# Stepwise mutation of a nanobody against a bacterial DUF503 domain-containing protein

Target sequence: MVVASQTWELSLHGCASLKQKRSVIRSLRDRLRSKFNVSVAETGLQDVHARALLTIAVVSSDGRLVQSVLDKADRLVEEHGVATIVRVDREVY

Starting nanobody (VHH): QVQLQESGGGLVQAGGSLRLSCAASERIFSVFAIGWFRQAPGREREFLAQIRPYGSITYYAESVKDRTTISRDNAKNTVYLEMNNLNADDTGIYFCAADRRRDRPLTEEADYWGQGTQVTVSS

Structure prediction before any mutation:
Amino acid sequence: MVVASQTWELSLHGCASLKQKRSVIRSLRDRLRSKFNVSVAETGLQDVHARALLTIAVVSSDGRLVQSVLDKADRLVEEHGVATIVRVDREVY
Amino acid sequence: QVQLQESGGGLVQAGGSLRLSCAASERIFSVFAIGWFRQAPGREREFLAQIRPYGSITYYAESVKDRTTISRDNAKNTVYLEMNNLNADDTGIYFCAADRRRDRPLTEEADYWGQGTQVTVSS
């Protein structure tokens, strides 16, 4: 059994309000859930309209599948175009 | 420990080409920006190029962009620097560097550095 998480710190250029931020984050969460069998949540910086921490978690008996999902999720977020990835932290438990 | 290891240095004739390799751990290769610096004798370390995971986003120093290519091989967790039309000013120690920060060019404050590989250009 492999459990892993991946957290993106995002910069949300052009978001002037928490309302605009919530729309961008909802779009990212929805896309991640539609493409991957992962749990997704905003896990920090909730009160900062120009920044967010977005975390996914994945579990599988196949560690290569876990790595593949995390890599593809990172590509999806990178290519989204509205948020800029400041940094990424990946943890395997 | 995360590890970066350069290879491919050595003696090159002027007008020739180099191809350097930076082997990275799977974790660094997957999520870090990875790039190259060089340090000529008596000079400060100089940024050359960097590449980000996915999307093939690359950045080059203006002084070398006309003759330099950075690339990655996902099967080998390796980043390559290729430079053509070498001259004596290209002599120095070439370093691979990696940084968790992906929203800016690499700097001297990068998280991880290789030991460096010597490139010497002879006339």
């Amino acid at each position: 059994m492999v459990v892993a998480s991946q957290t993106w710190e995002l910069s949300l250029h052009g978001c002037a309000s928490l309302k605009q931020k919530r729309s961008v984050i909802r779009s990212l969460r929805d896309r991640l859930r539609s493409k991957f069998n992962v749990s997704v949540a905003e896990t920090g910086l909730q009160d900062v309209h120009a920044r967010a921490l977005l975390t996914i978690a994945v579990v599988s008996s196949d560690g290569r599948l876990v790595q593949s999902v995390l890599d593809k999720a990172d590509r999806l977020v990178e290519e989204h175009g509205v948020a800029t990835i400041v940094r990424v932290d990946r943890e395997v438990y | 420990q995360v590890q970066l290891q350069e290879s491919g240095g050595g003696l090159v004739q002027a007008g020739g080409s180099l191809r350097l390799s930076c082997a990275a751990s799977e974790r660094i290769f997957s999520v870090f920006a990875i790039g190259w610096f060089r340090q000529a004798p008596g000079r400060e370390r100089e940024f050359l190029a960097q590449i980000r995971p996915y999307g093939s986003i690359t950045y080059y120093a203006e002084s070398v962009k006309d003759r330099t290519t950075i690339s990655r091989d996902n099967a080998k967790n390796t980043v390559y620097l290729e430079m053509n039309n070498l001259n004596a000013d290209d002599t120095g120690i070439y370093f691979c560097a990696a940084d968790r920060r992906r929203d800016r060019p690499l700097t001297e404050e990068a998280d991880y550095w290789g030991q460096g590989t010597q490139v010497t250009v002879s006339s």

The target site combined a helical face, bearing acidic Asp71, Asp74 and Glu78 alongside Gln67 and Arg75, with strand residues between Thr84 and Arg90. Initially, the nanobody's CDR2 met the helix through Arg52 and Tyr54, while Val31 in CDR1 and residues 100 to 103 in CDR3 lay against the strand.

Residues are numbered sequentially along each chain, not by an antibody scheme. All structures and binding effects here were computed, not measured.

## Step 1: Ser30Glu

Ser30Glu in CDR1 scored below the starting design. The serine had grazed target Asp71, Asp74 and Arg90, and the mutant could not be placed reliably. The two aspartates may have repelled the added carboxylate.

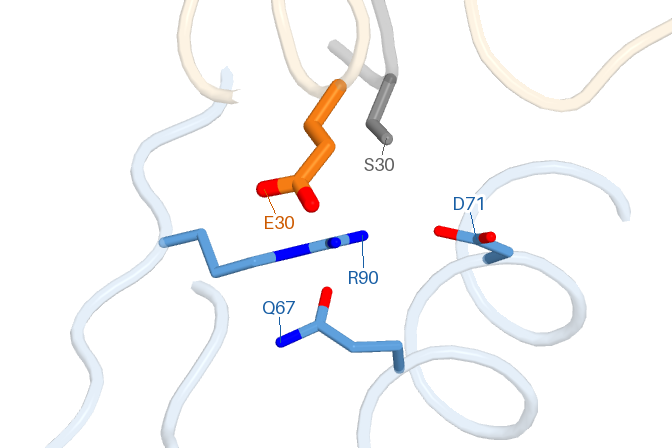
Ser30Glu, with the old side chain in gray, the new one in orange, and target Gln67, Asp71 and Arg90 in blue. Here and below, any dashes link polar atoms that lie close in one sampled model; the description keeps to bonds found in a majority of the models.

## Step 2: Arg102His

Arg102His in CDR3 was a predicted loss. The arginine had formed salt bridges with target Asp74 and Glu78, packed against Ile85 and Val88, and paired its backbone with Val86. The new pose was uncertain, but shorter, mostly neutral histidine probably could not span helix and strand.

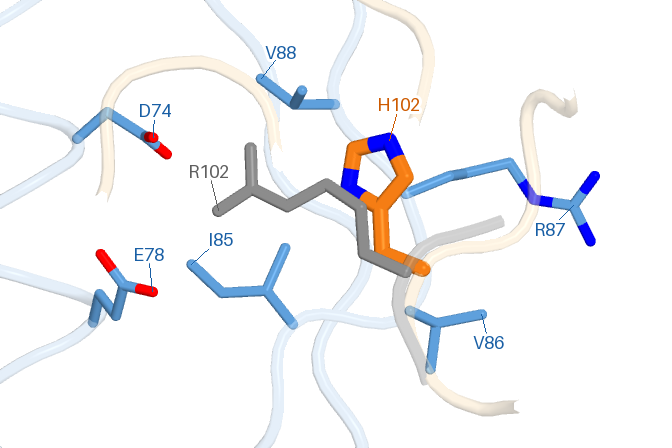
Arg102His with target Asp74, Glu78 and Ile85 through Val88.

## Step 3: Arg52Thr/Asp103Lys

Arg52Thr/Asp103Lys was predicted to be damaging. It removed a CDR2 salt bridge to target Glu78 and reversed the charge of a CDR3 residue resting on Val86. No dependable pose emerged, and neither mutation could be singled out.

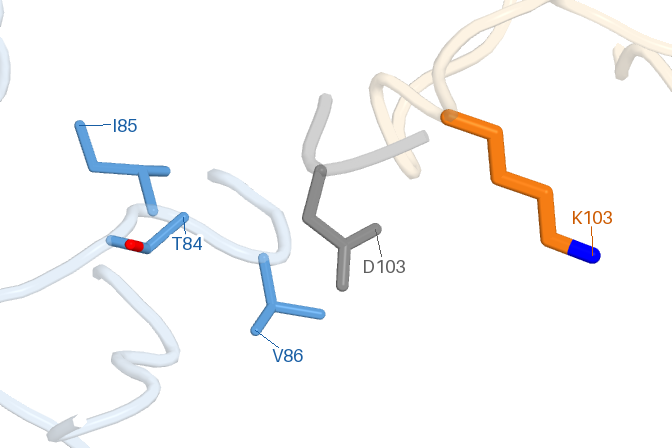
Asp103Lys overlaid on the earlier pose, beside target Thr84, Ile85 and Val86.

## Step 4: Arg100Asn/Arg102Lys

The predicted effect of Arg100Asn/Arg102Lys was negative. Binder Arg100 had lain against target Arg87 and formed a salt bridge with Asp89, which neutral asparagine cannot make. Lysine kept the charge at 102 but lacked arginine's broad hydrogen-bonding head. The new contacts were unresolved.

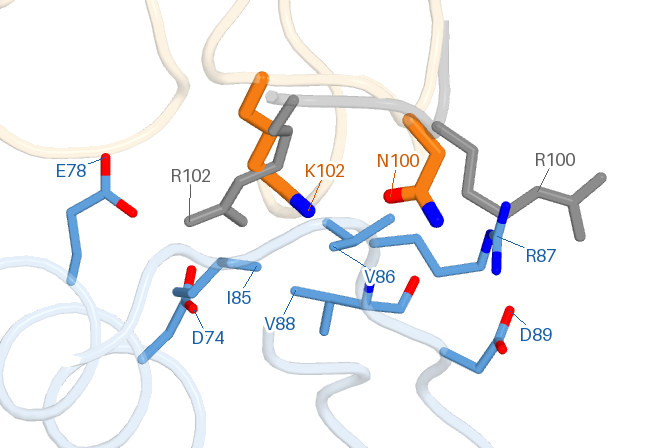
Arg100Asn/Arg102Lys on the earlier pose, with target Asp74, Glu78, Arg87 and Asp89.

## Step 5: Tyr54Lys/Asp103Gly

Tyr54Lys/Asp103Gly scored below the start. It removed the ring lying against target Asp74 and Arg75 and the side chain touching Val86. Lost packing or a looser CDR3 might explain this, though the mutant's placement was unreliable.

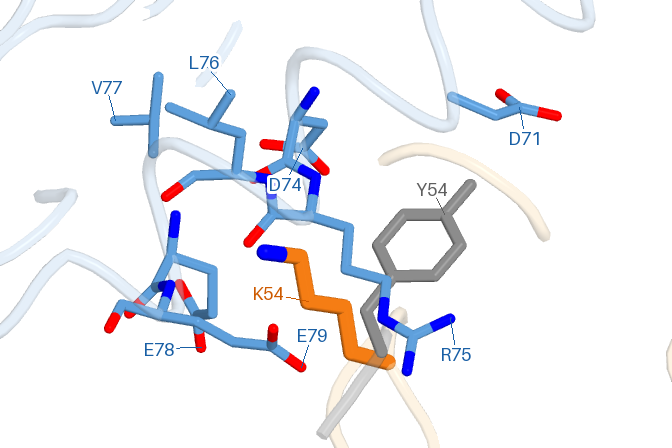
Tyr54Lys on the earlier pose, near target Asp71, Asp74, Arg75 and Glu78.

## Step 6: Tyr54Phe/Arg101Tyr

Tyr54Phe/Arg101Tyr gave a predicted loss. Position 54 shed only a hydroxyl, while CDR3 lost an arginine that had touched target Val86 near Arg87. Any relief of charge repulsion was apparently insufficient, and no trustworthy pose showed why.

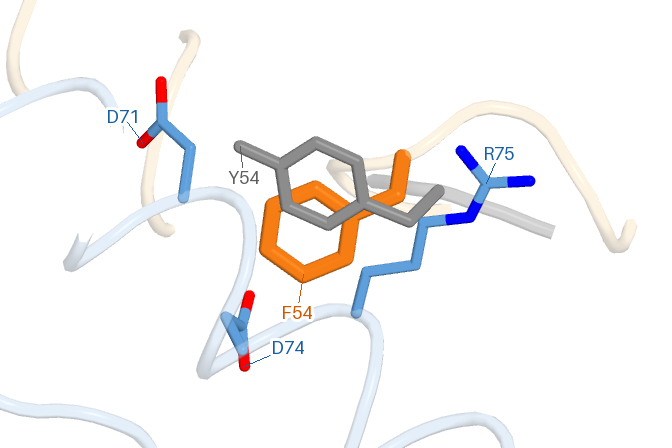
Tyr54Phe on the earlier pose, with target Asp71, Asp74 and Arg75.

## Step 7: Ser30Asp/Tyr54Leu

Ser30Asp/Tyr54Leu was predicted to be damaging, so the start remained the working design. Leucine replaced the ring on the target helix, and the pose became uncertain. As in step 1, an acid near target Asp71 and Asp74 may have contributed.

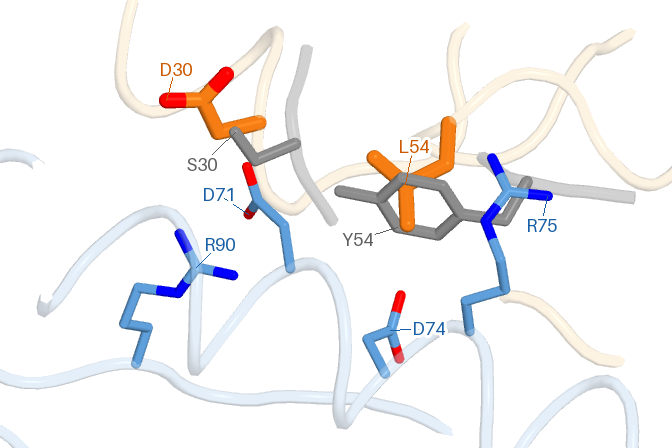
Ser30Asp/Tyr54Leu with target Asp71, Asp74, Arg75 and Arg90.

## Step 8: Ser30Arg/Tyr54Arg

Ser30Arg/Tyr54Arg scored above the start and became the working design. Binder Arg30 reached target Gln67 and formed a salt bridge with Asp71, despite nearby Arg90, while Arg54 paired with Asp74. Elsewhere, binder Val31 gained packing against Arg90, and Arg102 lost its bridge to Glu78. Complementing the acidic helix plausibly helped, though the two contributions were not separated.

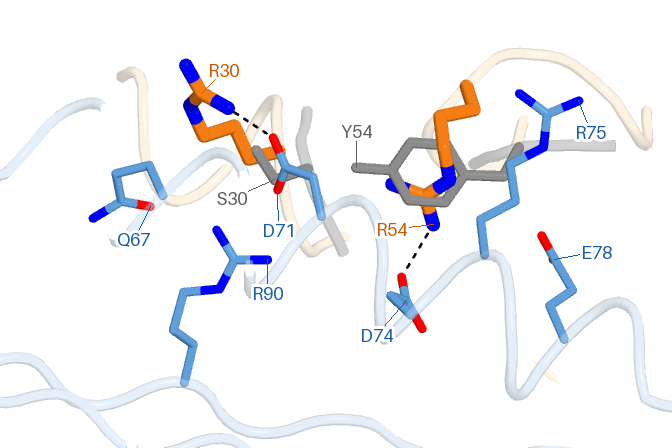
Ser30Arg/Tyr54Arg with target Gln67, Asp71, Asp74 and Arg90.

## Step 9: Arg27Tyr/Asp103Gly

Arg27Tyr/Asp103Gly brought a large predicted loss. Arg27 in CDR1 had only brushed target Arg90, and binder Asp103 had rested on Val86. The mutant had no reliable pose, and these modest contacts did not explain so large an effect.

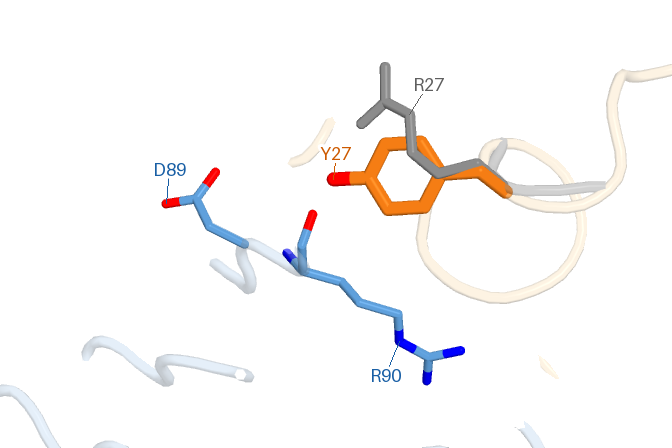
Arg27Tyr on the earlier pose, beside target Asp89 and Arg90.

## Step 10: Arg54Lys/Arg102Trp

Arg54Lys/Arg102Trp scored far below the working design. Both arginines had formed salt bridges with target Asp74. Lysine retained a charge, but bulky, neutral tryptophan may have fitted poorly between helix and strand. The new arrangement could not be established.

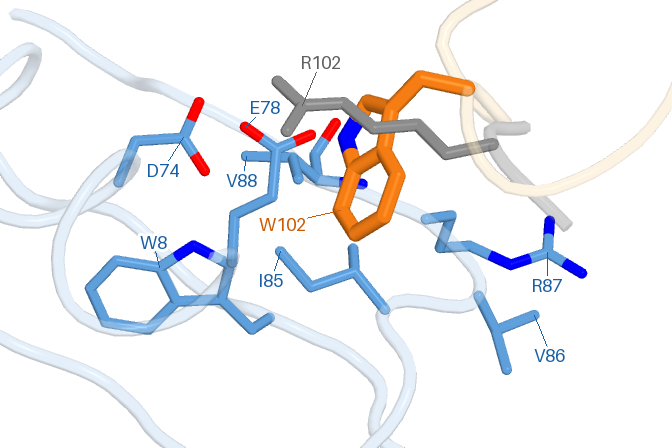
Arg102Trp on the earlier pose, with target Trp8, Asp74, Glu78, Ile85 and Val88.

## Step 11: Arg54Phe/Arg100Thr

Arg54Phe/Arg100Thr was predicted to be advantageous and was carried forward. Phe54 traded the salt bridge for packing across target Asp74, Arg75 and Glu78, and binder Arg102 regained its Glu78 bridge. Arg100 had contacted target Arg87 and bonded to the Val88 backbone, whereas Thr100 merely skimmed the strand. Broader helix packing or less repulsion from Arg87 could have been responsible.

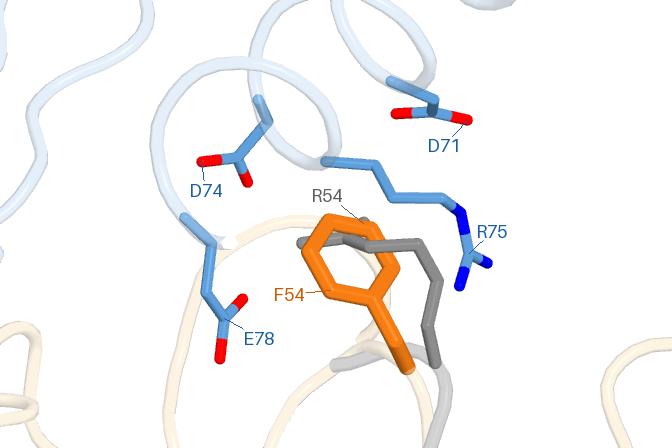
Arg54Phe with target Asp71, Asp74, Arg75 and Glu78.

## Step 12: Arg52Ile

Arg52Ile gave a predicted gain and was kept. The salt bridge to target Glu78 gave way to a glancing contact, and binder Arg102 lost both its Glu78 bridge and its packing against Ile85. These losses did not explain the gain, but suggested that the Glu78 bridges were dispensable.

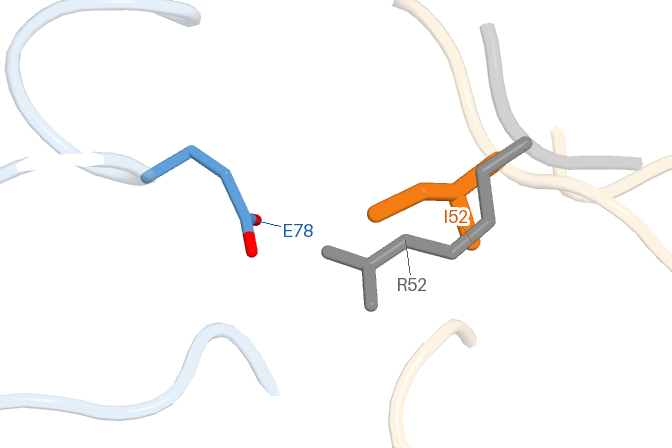
Arg52Ile beside target Glu78.

## Step 13: Arg27Ile/Asp103Arg

The predicted effect of Arg27Ile/Asp103Arg was strongly negative. The old residues had grazed target Arg90 and packed against Val86, respectively, and their replacements could not be located with confidence. Another positive charge may have suited the arginine-rich CDR3 poorly, although Arg27Ile could also have mattered.

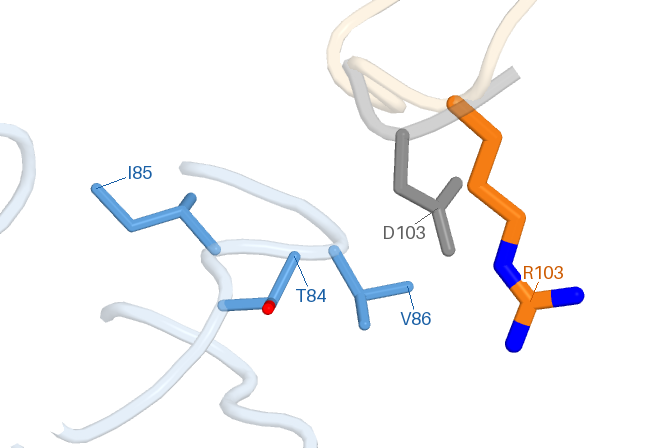
Asp103Arg with target Thr84, Ile85 and Val86.

## Step 14: Phe54Arg/Thr100Arg

Phe54Arg/Thr100Arg scored below the working design. Arg54 added salt bridges to target Asp71 and Asp74 but approached Arg90. Position 100 exchanged a backbone bond to Val88, present in the working design, for packing against Arg87 and a bridge to Asp89. Binder Ser56 and Arg102 also engaged Glu78. The richer contacts left the loss unexplained.

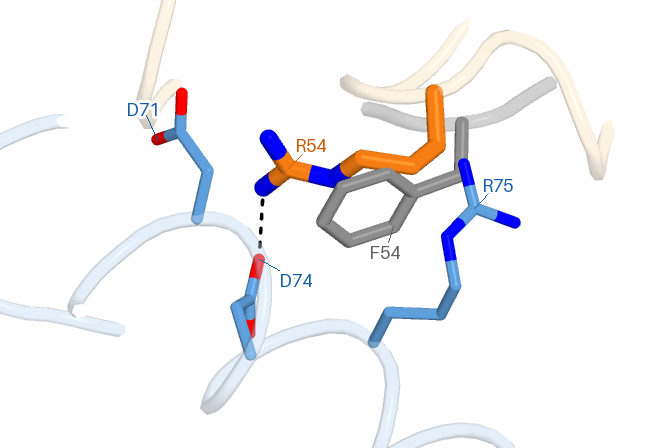
Phe54Arg with target Asp71, Asp74 and Arg75.

## Step 15: Ile52Asn/Phe54Arg

Ile52Asn/Phe54Arg produced a predicted gain and became the working design. Where phenylalanine had simply rested on the helix, Arg54 bridged target Asp71 and Asp74, made a backbone hydrogen bond with Arg75 and touched Glu78, although Arg90 lay close. Asn52 made no lasting contact, but binder Ser56 hydrogen-bonded to Glu78 and Ile57 packed against it. Thr100 lost its backbone bond.

Since step 14 also contained Phe54Arg, the difference lay in having Asn52, Thr100 or both.

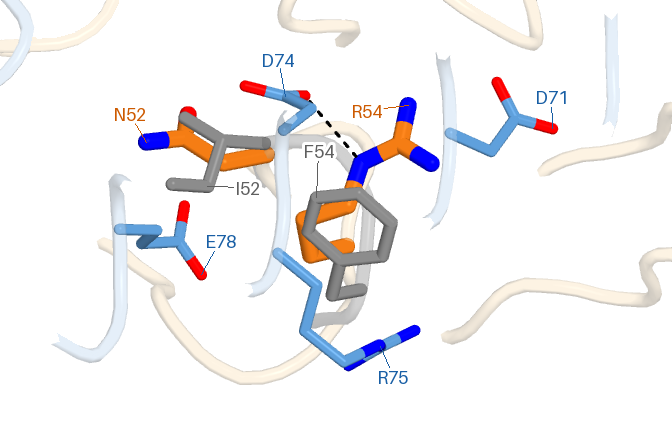
Ile52Asn/Phe54Arg with target Asp71, Asp74, Arg75 and Glu78.

## Step 16: Arg54Ser/Ser56Tyr

Arg54Ser/Ser56Tyr was predicted to be highly damaging. Ser54 took over hydrogen bonding to target Glu78, while Tyr56 packed against and hydrogen-bonded to Arg75 and Glu79. These contacts apparently could not replace arginine's salt bridges and broad packing.

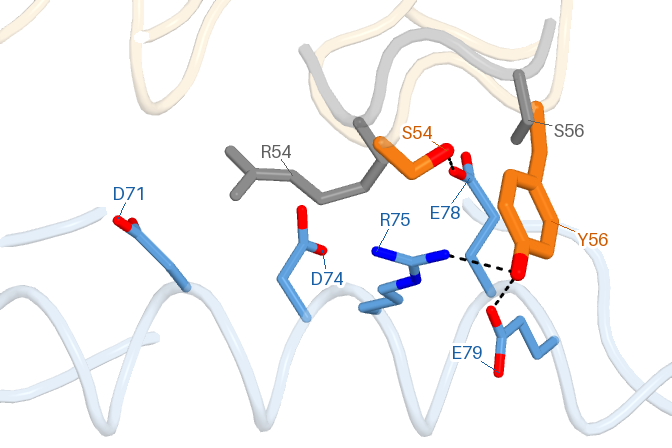
Arg54Ser/Ser56Tyr with target Asp71, Asp74, Arg75, Glu78 and Glu79.

## Step 17: Arg54Leu

Arg54Leu alone scored far below the working design. Leucine still lay against target Asp74, Arg75 and Glu78, but both salt bridges and the hydrogen bond disappeared, and binder Ile57 left Glu78. In this background, aliphatic packing seemed a poor substitute for arginine's reach and charge.

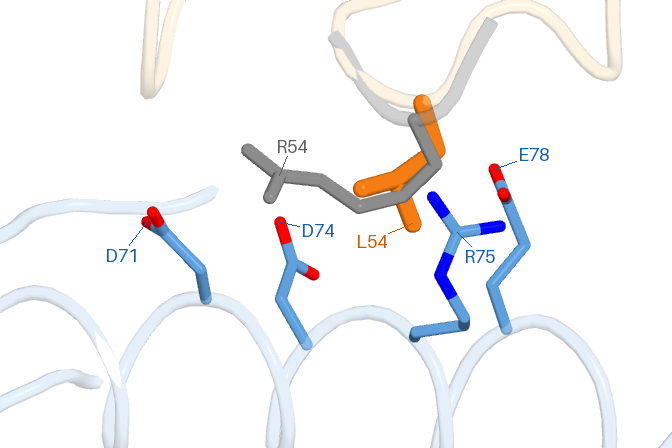
Arg54Leu with target Asp71, Asp74, Arg75 and Glu78.

## Step 18: Arg27Thr/Arg54Leu

Arg27Thr/Arg54Leu was a large predicted loss. Thr27 gave up the faint contact with target Arg90, and Leu54 repeated the changes of step 17. Because leucine alone had produced a large loss, little could be inferred about threonine.

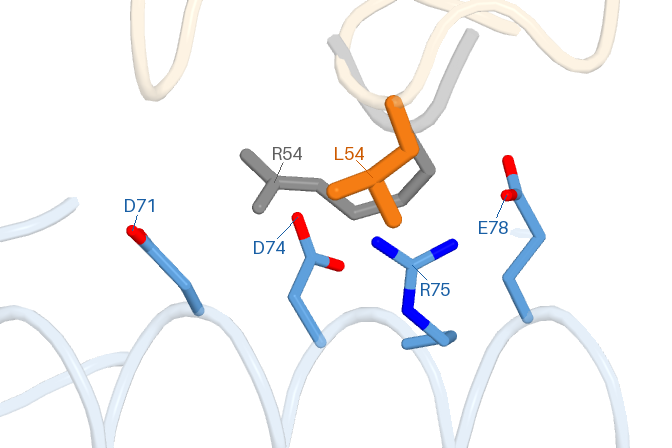
Arg54Leu beside target Asp71, Asp74, Arg75 and Glu78.

## The final design

The best design came from step 15. It carried Ser30Arg/Arg52Asn/Tyr54Arg/Arg100Thr, scored far above the start and had a confidently predicted interface.

Final sequence: QVQLQESGGGLVQAGGSLRLSCAASERIFRVFAIGWFRQAPGREREFLAQINPRGSITYYAESVKDRTTISRDNAKNTVYLEMNNLNADDTGIYFCAADTRRDRPLTEEADYWGQGTQVTVSS

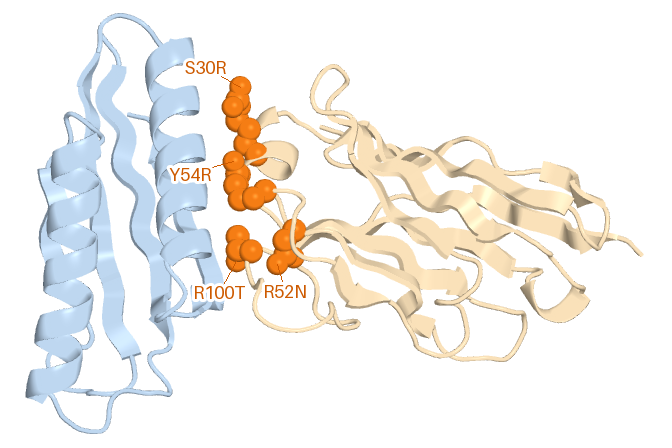
The final complex, with the target in pale blue, the binder in pale orange and side chains differing from the start as orange spheres.

## What the predictions favored

The predictions favored long, positive side chains facing target Asp71 and Asp74, supplied by binder Arg30, Arg54 and Arg102. Arg54 far outscored leucine in the final background, although phenylalanine had featured in an earlier gain. Arg102 linked helix and strand, and every variant replacing it scored lower. Arg30 was never tested alone.

Around these, binder Val31 and Asp103 packed against the strand, while polar Ser56 and hydrophobic Ile57 met target Glu78. Positive charge was not favored everywhere: smaller, neutral residues prevailed at 52 and at 100, beside target Arg87, though position 100 only changed in pairs.

The predictions argued against acids at 30, leucine at 54 and replacing Arg102. Variants with Ser54, or without Arg27 or Asp103, also scored lower, but each carried a second mutation, so those cautions were less certain.